# A nanobody interface with the ArsD repressor

The target was the arsenical resistance operon transcriptional repressor ArsD from an Acidiferrobacteraceae bacterium.

Target sequence: MTGKLQVYDPVQCCATGACGPDADDEPAQFAASLEWLKSSGVSVERFNLGFEPGEFATNDTVKSKLETEGIECLPLLIANNQVIKTGGYMSRKDLAAAFQLDLPQVLKIDTKNQGSGCCG

Starting nanobody, numbered sequentially along the chain: QVQLQESGGGLVQPGGSLTLSCAASGYTDSPIGMGWFRQAPGKENEGVAAIEARYGSTTYADSVKGRFTISRDNAKDTVYLRMNSLKPEDTAIYYCASFVFNLPPPRFGLYWGQGTQVTVSS

Predicted structure:
């Protein structure tokens, strides 16, 4: 299945308050999961509100979410033109389920904070 | 109508400093954020720095981190880009952008200034 994931990031990925001074390594884990999705044949695009605001302004789904929910809807994840997550990122397991992909059983789920940056 | 006016560009020697300002007017509601972008000759437009209006969160391109600072004066709807330690590769037209909600019902809008030239040359 040729799938498409679009990720719309806030100016800082901590806009929802989840990434305070003790933010976990979720952004690094998510970036790795996006690379896994690409290797699995999923088309992945990622946009930052501060650097690609035009991508937010021209996507009617993203624009509508911003207008109704404000910046708290970011990060916004869209799979095949359907919103699958607002206000946070998704685990690799949930991404695999969203695209009907098999997840290798040896995948280690990191339970420790290892990254400091939210956005690239 | 939202209008953005950049100022502060000019010619400066390598290692010099400039401060750009972007005065905004015509908002019917508060902006969500503002940013600075640049386009060098023969290159695509790239983001330089952005600031989110509610929480003041900022982001910077890796090429300008530690040298450029974005700040905002909410009372005057003005955003600044303080540029230090300028290099020839910083030569570009610098554009201000604003992403805002417009009149009820709220509608997300994206607005651009006309640009201001920054030239870093000996």
């Amino acid at each position: 299945m040729t799938g498409k994931l679009q990720v719309y990031d806030p100016v800082q990925c901590c806009a929802t308050g989840a990434c305070g001074p003790d933010a976990d390594d979720e952004p690094a884990q998510f970036a790795a999961s996006l690379e896994w999705l690409k290797s699995s044949g999923v088309s992945v695009e990622r946009f930052n509100l501060g650097f690609e605001p035009g991508e937010f302004a021209t996507n009617d789904t993203v624009k509508s979410k911003l207008e109704t929910e404000g910046i708290e809807c970011l990060p916004l994840l869209i799979a095949n033109n359907q919103v699958i997550k607002t206000g946070g990122y998704m685990s690799r397991k949930d991404l695999a389920a969203a695209f009907q992909l098999d997840l290798p059983q040896v995948l280690k789920i990191d339970t420790k904070n290892q990254g400091s940056g939210c956005c690239g | 109508q939202v209008q953005l006016q950049e100022s502060g560009g000019g010619l400066v020697q390598p290692g010099g400093s400039l401060t750009l300002s972007c005065a905004a007017s015509g908002y019917t509601d508060s902006p969500i954020g503002m940013g600075w972008f640049r386009q060098a000759p023969g290159k695509e437009n790239e983001g330089v720095a952005a600031i989110e209006a509610r929480y003041g969160s900022t982001t910077y391109a890796d090429s300008v981190k530690g040298r450029f600072t974005i700040s905002r004066d909410n009372a005057k709807d003005t955003v600044y880009l303080r540029m230090n330690s300028l290099k020839p590769e910083d030569t570009a037209i610098y554009y201000c952008a604003s992403f805002v909600f417009n009149l009820p019902p709220p509608r997300f809008g994206l607005y651009w200034g006309q640009g201001t030239q920054v030239t870093v040359s000996s």

All structures and binding outcomes were predicted from modelled interfaces, and none was measured.

## CDR3 and the target surface from Leu49 to Glu67

The first mutant was p.Arg54Tyr + p.Phe108Glu. Binder Arg54 had formed a salt bridge with target Glu72, while Phe108 lay against target Leu49, Phe56, Ala57 and Leu66 and made a backbone hydrogen bond to Glu67. Carrying both edits, the binder was predicted to bind far worse than the starting design, the current lead. It could not be placed reliably, perhaps because a charge pair was lost or a carboxylate met a nonpolar patch.

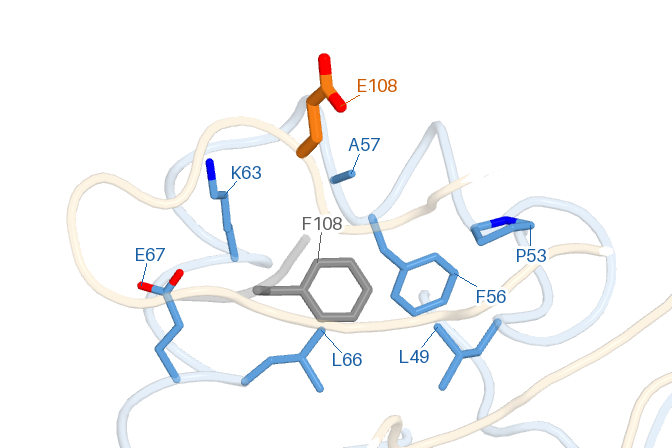
Binder p.Phe108Glu, overlaid on the earlier pose near target Leu49, Phe56 and Leu66, with the old side chain gray, the new one orange and target residues blue. Here and below, any dashes link polar atoms that lie close in one sampled model; the description keeps to bonds found in a majority of the models.

In p.Phe108Lys + p.Leu110Met, the same phenylalanine was replaced along with binder Leu110, which had rested on target Pro53 and Ala57. Predicted affinity fell sharply. No dependable complex emerged, and a positive charge may have suited this patch no better than a negative one.

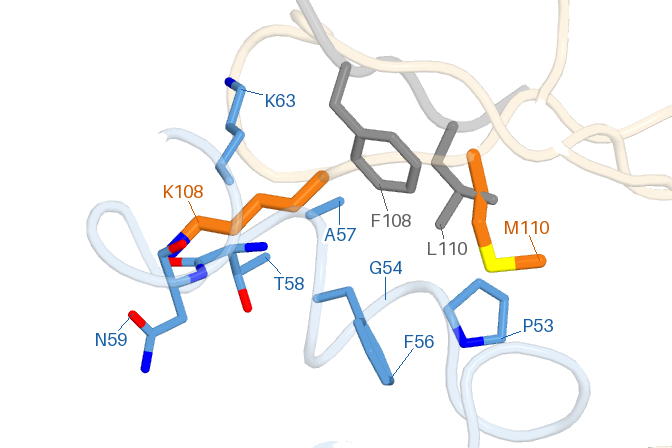
Binder p.Phe108Lys + p.Leu110Met, overlaid on the earlier pose near target Pro53, Phe56 and Ala57.

The edit p.Leu110Lys altered only that contact with target Pro53 and Ala57. When it was introduced into the current lead, predicted binding declined steeply. The binder's placement became uncertain, probably because neither target side chain could compensate a charge.

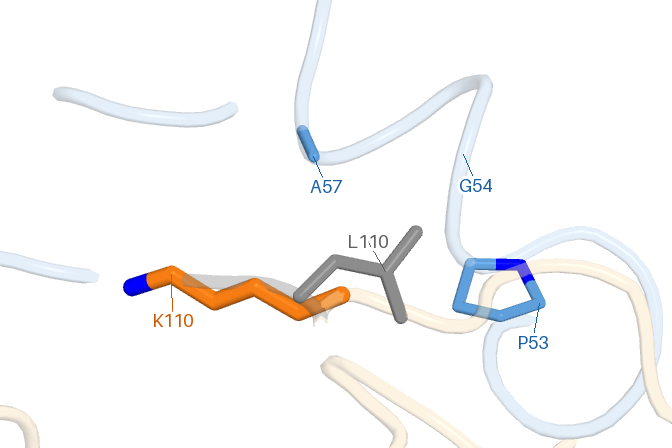
Binder p.Leu110Lys, overlaid on the earlier pose near target Pro53, Gly54 and Ala57.

The next mutant was p.Tyr55Arg + p.Ser57Thr + p.Pro106Lys + p.Phe108Tyr. Binder Tyr55 and Ser57 had hydrogen-bonded to target Glu72 and Gln12, respectively, Pro106 had grazed Glu67, and Phe108 had covered the nonpolar patch. This binder was expected to bind far worse than the current lead. With four edits and no trustworthy pose, the cause remained open.

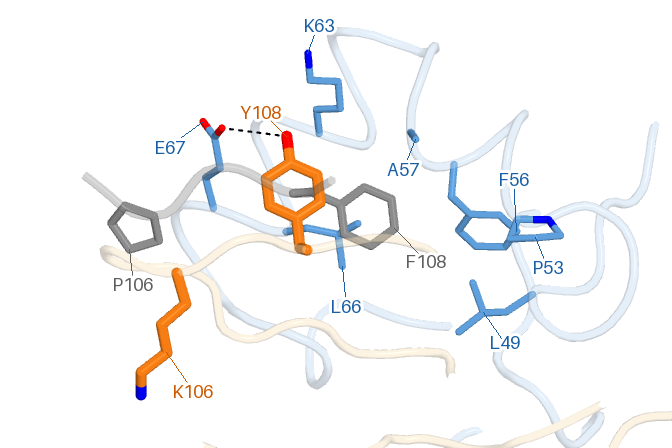
Binder p.Pro106Lys + p.Phe108Tyr near target Phe56, Leu66 and Glu67.

Phe108 was replaced again in p.Glu52Met + p.Ser57Met + p.Arg107Tyr + p.Phe108Asn. Binder Glu52 had lain against target Val11 and Ile71, Ser57 against Gln12, and Arg107 against Glu67. Predicted affinity went down. The complex was poorly defined, with a polar amide on the nonpolar patch one possible cause among several.

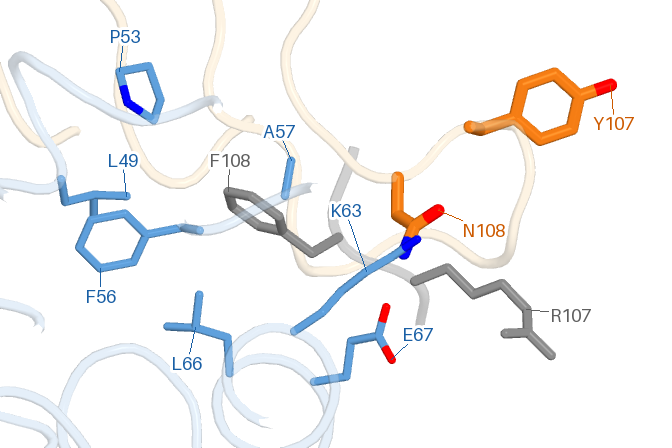
Binder p.Arg107Tyr + p.Phe108Asn, overlaid on the earlier pose near target Phe56, Leu66 and Glu67.

The mutant p.Phe99Leu + p.Phe108Val removed two binder rings, that of Phe108 and that of Phe99, which had contacted target Leu49 and Pro53. With these edits, predicted binding improved greatly, and the mutant became the current lead. Binder Leu99 now met target Ala57, Val108 met Lys63, and Arg107 left Glu67. Smaller side chains that remained nonpolar may have let CDR3 settle more comfortably, although neither edit was tested alone.

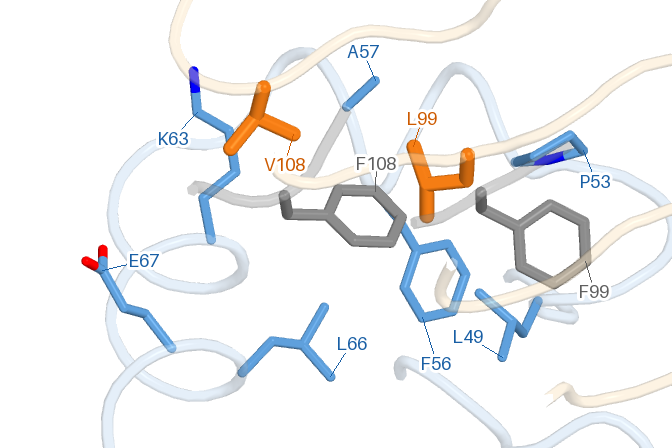
Binder p.Phe99Leu + p.Phe108Val near target Leu49, Pro53, Ala57 and Lys63.

The edit p.Arg107Glu reversed the charge of a binder residue that now had no persistent target contact. Carrying it, the binder was predicted to bind like the current lead, and the edit was not kept. Glu107 also found no lasting partner, which probably explained the indifference, while binder Phe101 lost contact with target Leu66.

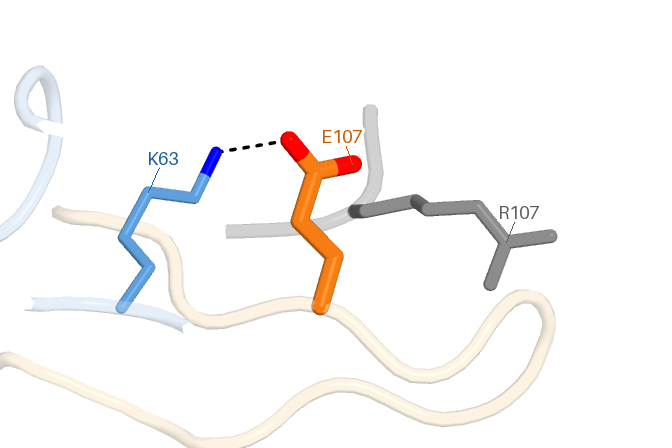
Binder p.Arg107Glu near target Lys63.

## The three loops and the target surface around Leu66 and Ile71

That edit reappeared in p.Gly33Val + p.Arg54Lys + p.Thr58Lys + p.Arg107Glu. Binder Gly33 and Arg107 had lacked stable contacts, Arg54 had touched target Ile71 and paired with Glu72, and Thr58 had made a backbone hydrogen bond to Gln12. Predicted affinity rose, and all four edits passed into the current lead.

Binder Val33 reached target Leu49, Lys54 preserved the Glu72 salt bridge, and Lys58 only brushed Val11 and Gln12. Glu107 now formed a salt bridge with target Lys63. Binder Val108 gained packing and a backbone hydrogen bond with target Glu67, while Phe101 left Leu66. The added nonpolar contact and charge pair were plausible contributors, but p.Arg107Glu alone had brought no gain.

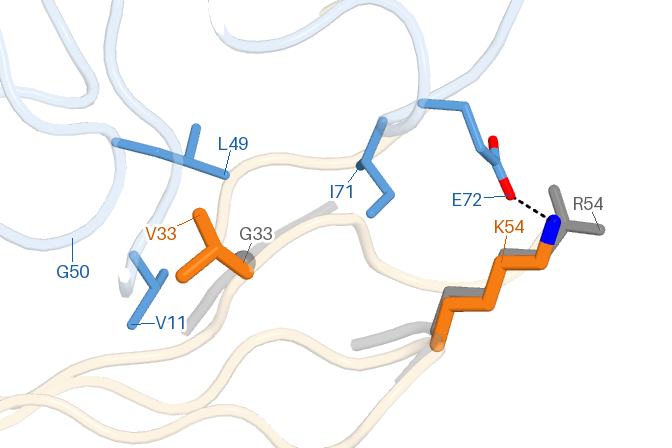
Binder p.Gly33Val + p.Arg54Lys near target Leu49, Ile71 and Glu72.

In p.Ile32Phe + p.Glu52Leu + p.Ser57His + p.Leu99Ile, the replaced binder residues were Ile32, lightly touching target Leu49 and Ile71, Glu52 on Val11 and Ile71, Ser57 on Gln12, and Leu99 on Ala57. When these edits entered the current lead, modelled binding declined severely. No reliable arrangement was found, and crowding by the two new rings was only one possible explanation.

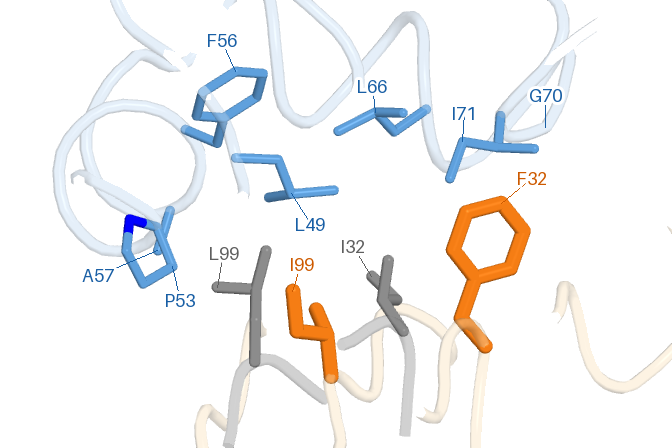
Binder p.Ile32Phe + p.Leu99Ile near target Leu49, Ala57 and Ile71.

The edit p.Asn102Leu replaced a CDR3 residue with no sustained target contact. Carrying it, the binder was predicted to bind better, and it became the current lead. Leu102 also stayed clear of the target, but binder Ile32, Leu99 and Phe101 gained contacts with target Leu49, Pro53 and Leu66, respectively, while Val108 lost those with Glu67. The benefit therefore seemed indirect, perhaps through loop shape.

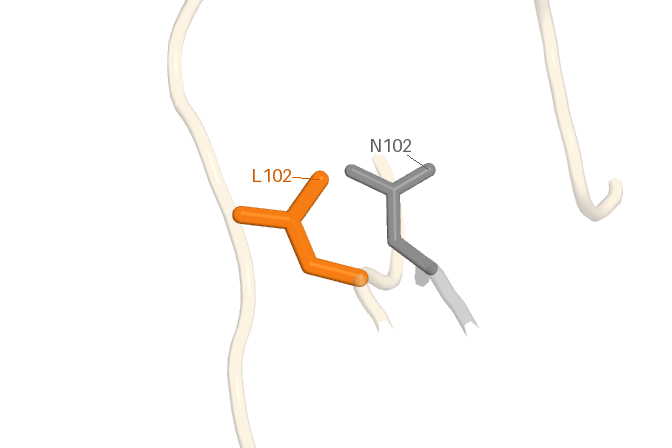
Binder p.Asn102Leu, with no target residue close enough to be drawn.

In p.Lys58Ile + p.Phe101Tyr, binder Lys58 had only skimmed target Val11 and Gln12, whereas Phe101 had lain on Leu66 and Glu67. Predicted affinity was essentially flat, and neither edit was retained. Ile58 remained peripheral, and Tyr101 stayed on target Leu66, adding a hydrogen bond to its backbone but no longer packing against Glu67. That bond may have merely offset what was given up.

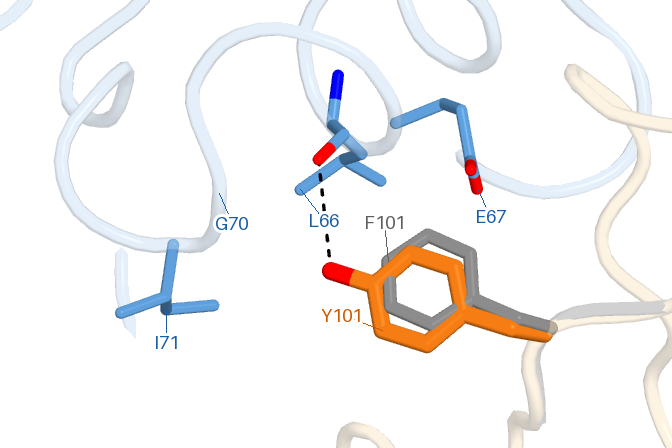
Binder p.Phe101Tyr near target Leu66 and Glu67.

The edit p.Tyr55Trp enlarged a binder ring that had rested on target Ile71 and Glu72 and hydrogen-bonded to the latter. On its introduction, predicted binding declined. Trp55 kept only the Ile71 contact, suggesting that the tyrosine hydroxyl mattered. Binder Ile32, Leu99 and Pro105 also lost contacts with target Leu49, Pro53 and Glu67, respectively, although Val108 regained its backbone bond to Glu67.

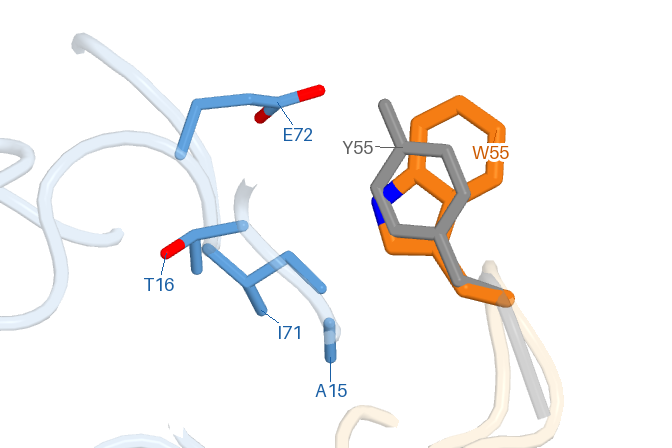
Binder p.Tyr55Trp near target Ile71 and Glu72.

The next mutant was p.Ala50Gly + p.Phe101Trp + p.Pro106Asn + p.Leu110Thr. Binder Ala50 had contacted target Gly50, Phe101 had covered Leu66 and Glu67, Pro106 had met Ser64 and Glu67, and Leu110 had rested on Pro53. This binder was predicted to bind far worse than the current lead. Trp101 kept both partners, but the other three new residues made only glancing contacts, and binder Pro105 left target Glu67. Thinner packing and a more flexible CDR3 were likely contributors.

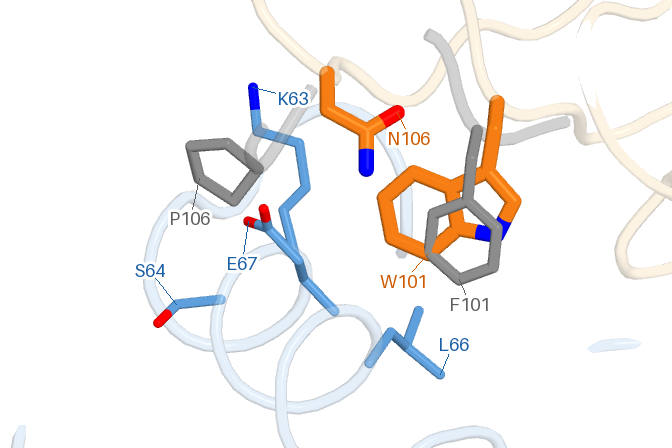
Binder p.Phe101Trp + p.Pro106Asn near target Ser64, Leu66 and Glu67.

## CDR2 and the target surface around Val11

In p.Ile32Val + p.Glu52Leu + p.Lys54Ala + p.Leu99Ser, binder Ile32 had touched target Leu49, Glu52 had touched Val11 and Ile71, Lys54 had engaged Ile71 and Glu72, and Leu99 had met Pro53 and Ala57. Predicted affinity dropped heavily. The binding geometry was uncertain, but alanine could not have kept the Glu72 salt bridge, and serine offered little nonpolar surface.

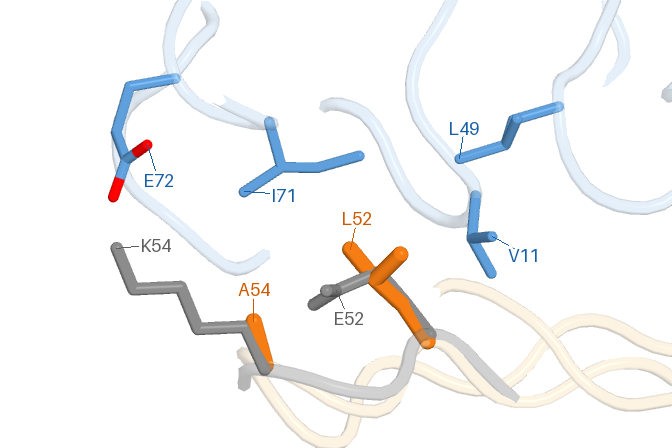
Binder p.Glu52Leu + p.Lys54Ala, overlaid on the earlier pose near target Val11, Ile71 and Glu72.

The mutant p.Glu52Trp + p.Tyr55Ser + p.Lys58Arg + p.Thr59Ser was confined to CDR2. Binder Glu52 and Thr59 had shared target Val11 and touched Ile71 and Phe51, respectively, while Tyr55 had bonded to Glu72 and Lys58 had been peripheral. With these edits, computed binding deteriorated greatly. No convincing pose remained, possibly because tryptophan crowded the site while the serines removed contacts.

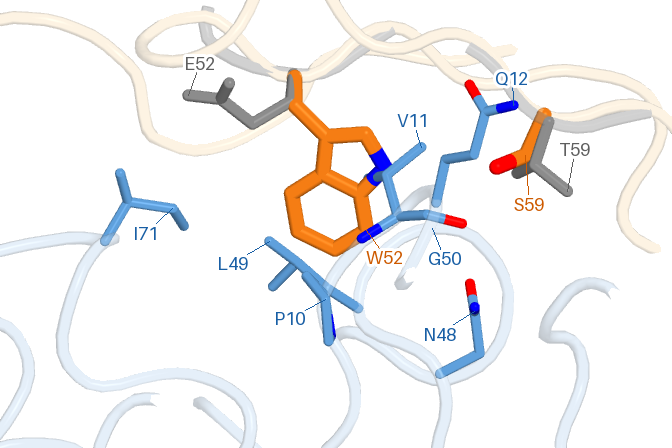
Binder p.Glu52Trp + p.Thr59Ser, overlaid on the earlier pose near target Val11, Gln12 and Ile71.

The pair p.Glu52Leu + p.Thr59Phe placed nonpolar side chains at those two binder positions against target Val11. Carrying them, the binder was predicted to bind far worse than the current lead. It could not be positioned with confidence, suggesting that fit or polar groups mattered more here than added hydrophobicity.

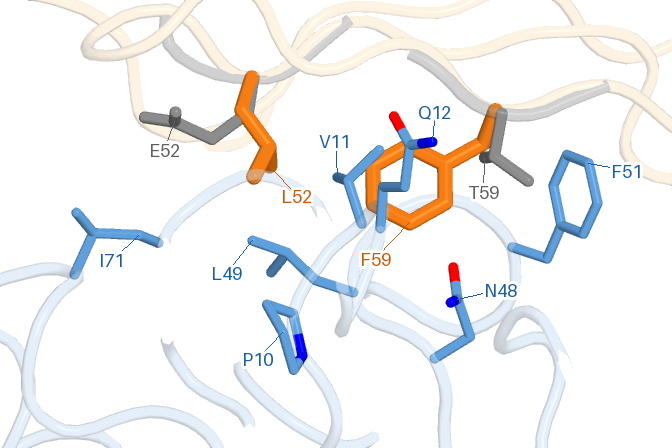
Binder p.Glu52Leu + p.Thr59Phe, overlaid on the earlier pose near target Val11, Phe51 and Ile71.

## The interface as a whole

The best design carried p.Gly33Val + p.Arg54Lys + p.Thr58Lys + p.Phe99Leu + p.Asn102Leu + p.Arg107Glu + p.Phe108Val. Its interface was confidently modelled, and it was predicted to bind far better than the starting nanobody.

Final sequence: QVQLQESGGGLVQPGGSLTLSCAASGYTDSPIVMGWFRQAPGKENEGVAAIEAKYGSKTYADSVKGRFTISRDNAKDTVYLRMNSLKPEDTAIYYCASLVFLLPPPEVGLYWGQGTQVTVSS

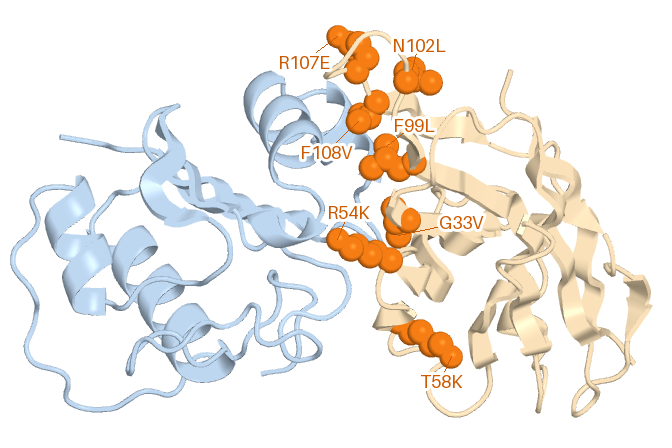
The final complex, with the target pale blue, the binder pale orange and side chains that differ from the start as orange spheres.

The predictions favored moderately sized nonpolar side chains against target Leu49, Pro53 and Ala57, supplied by binder Ile32, Val33, Leu99, Val108 and Leu110, with framework Phe37 on target Phe51 and Pro53. An aromatic binder residue at 101 suited target Leu66, and Pro105 and Pro106 lay along Glu67. Binder Leu102 appeared to help without touching the target.

Around this core, the favored design met target Glu72 with a positive charge at binder position 54 and the hydroxyl of Tyr55, and paired target Lys63 with binder Glu107, though that charge alone gave no gain. Binder Glu52 and Thr59 remained against target Val11.

The predictions argued most directly against lysine at binder position 110 and tryptophan at 55. Charged or polar residues at 108, and any replacement of Glu52 or Thr59, also accompanied weaker predicted binding, but only ever alongside other edits.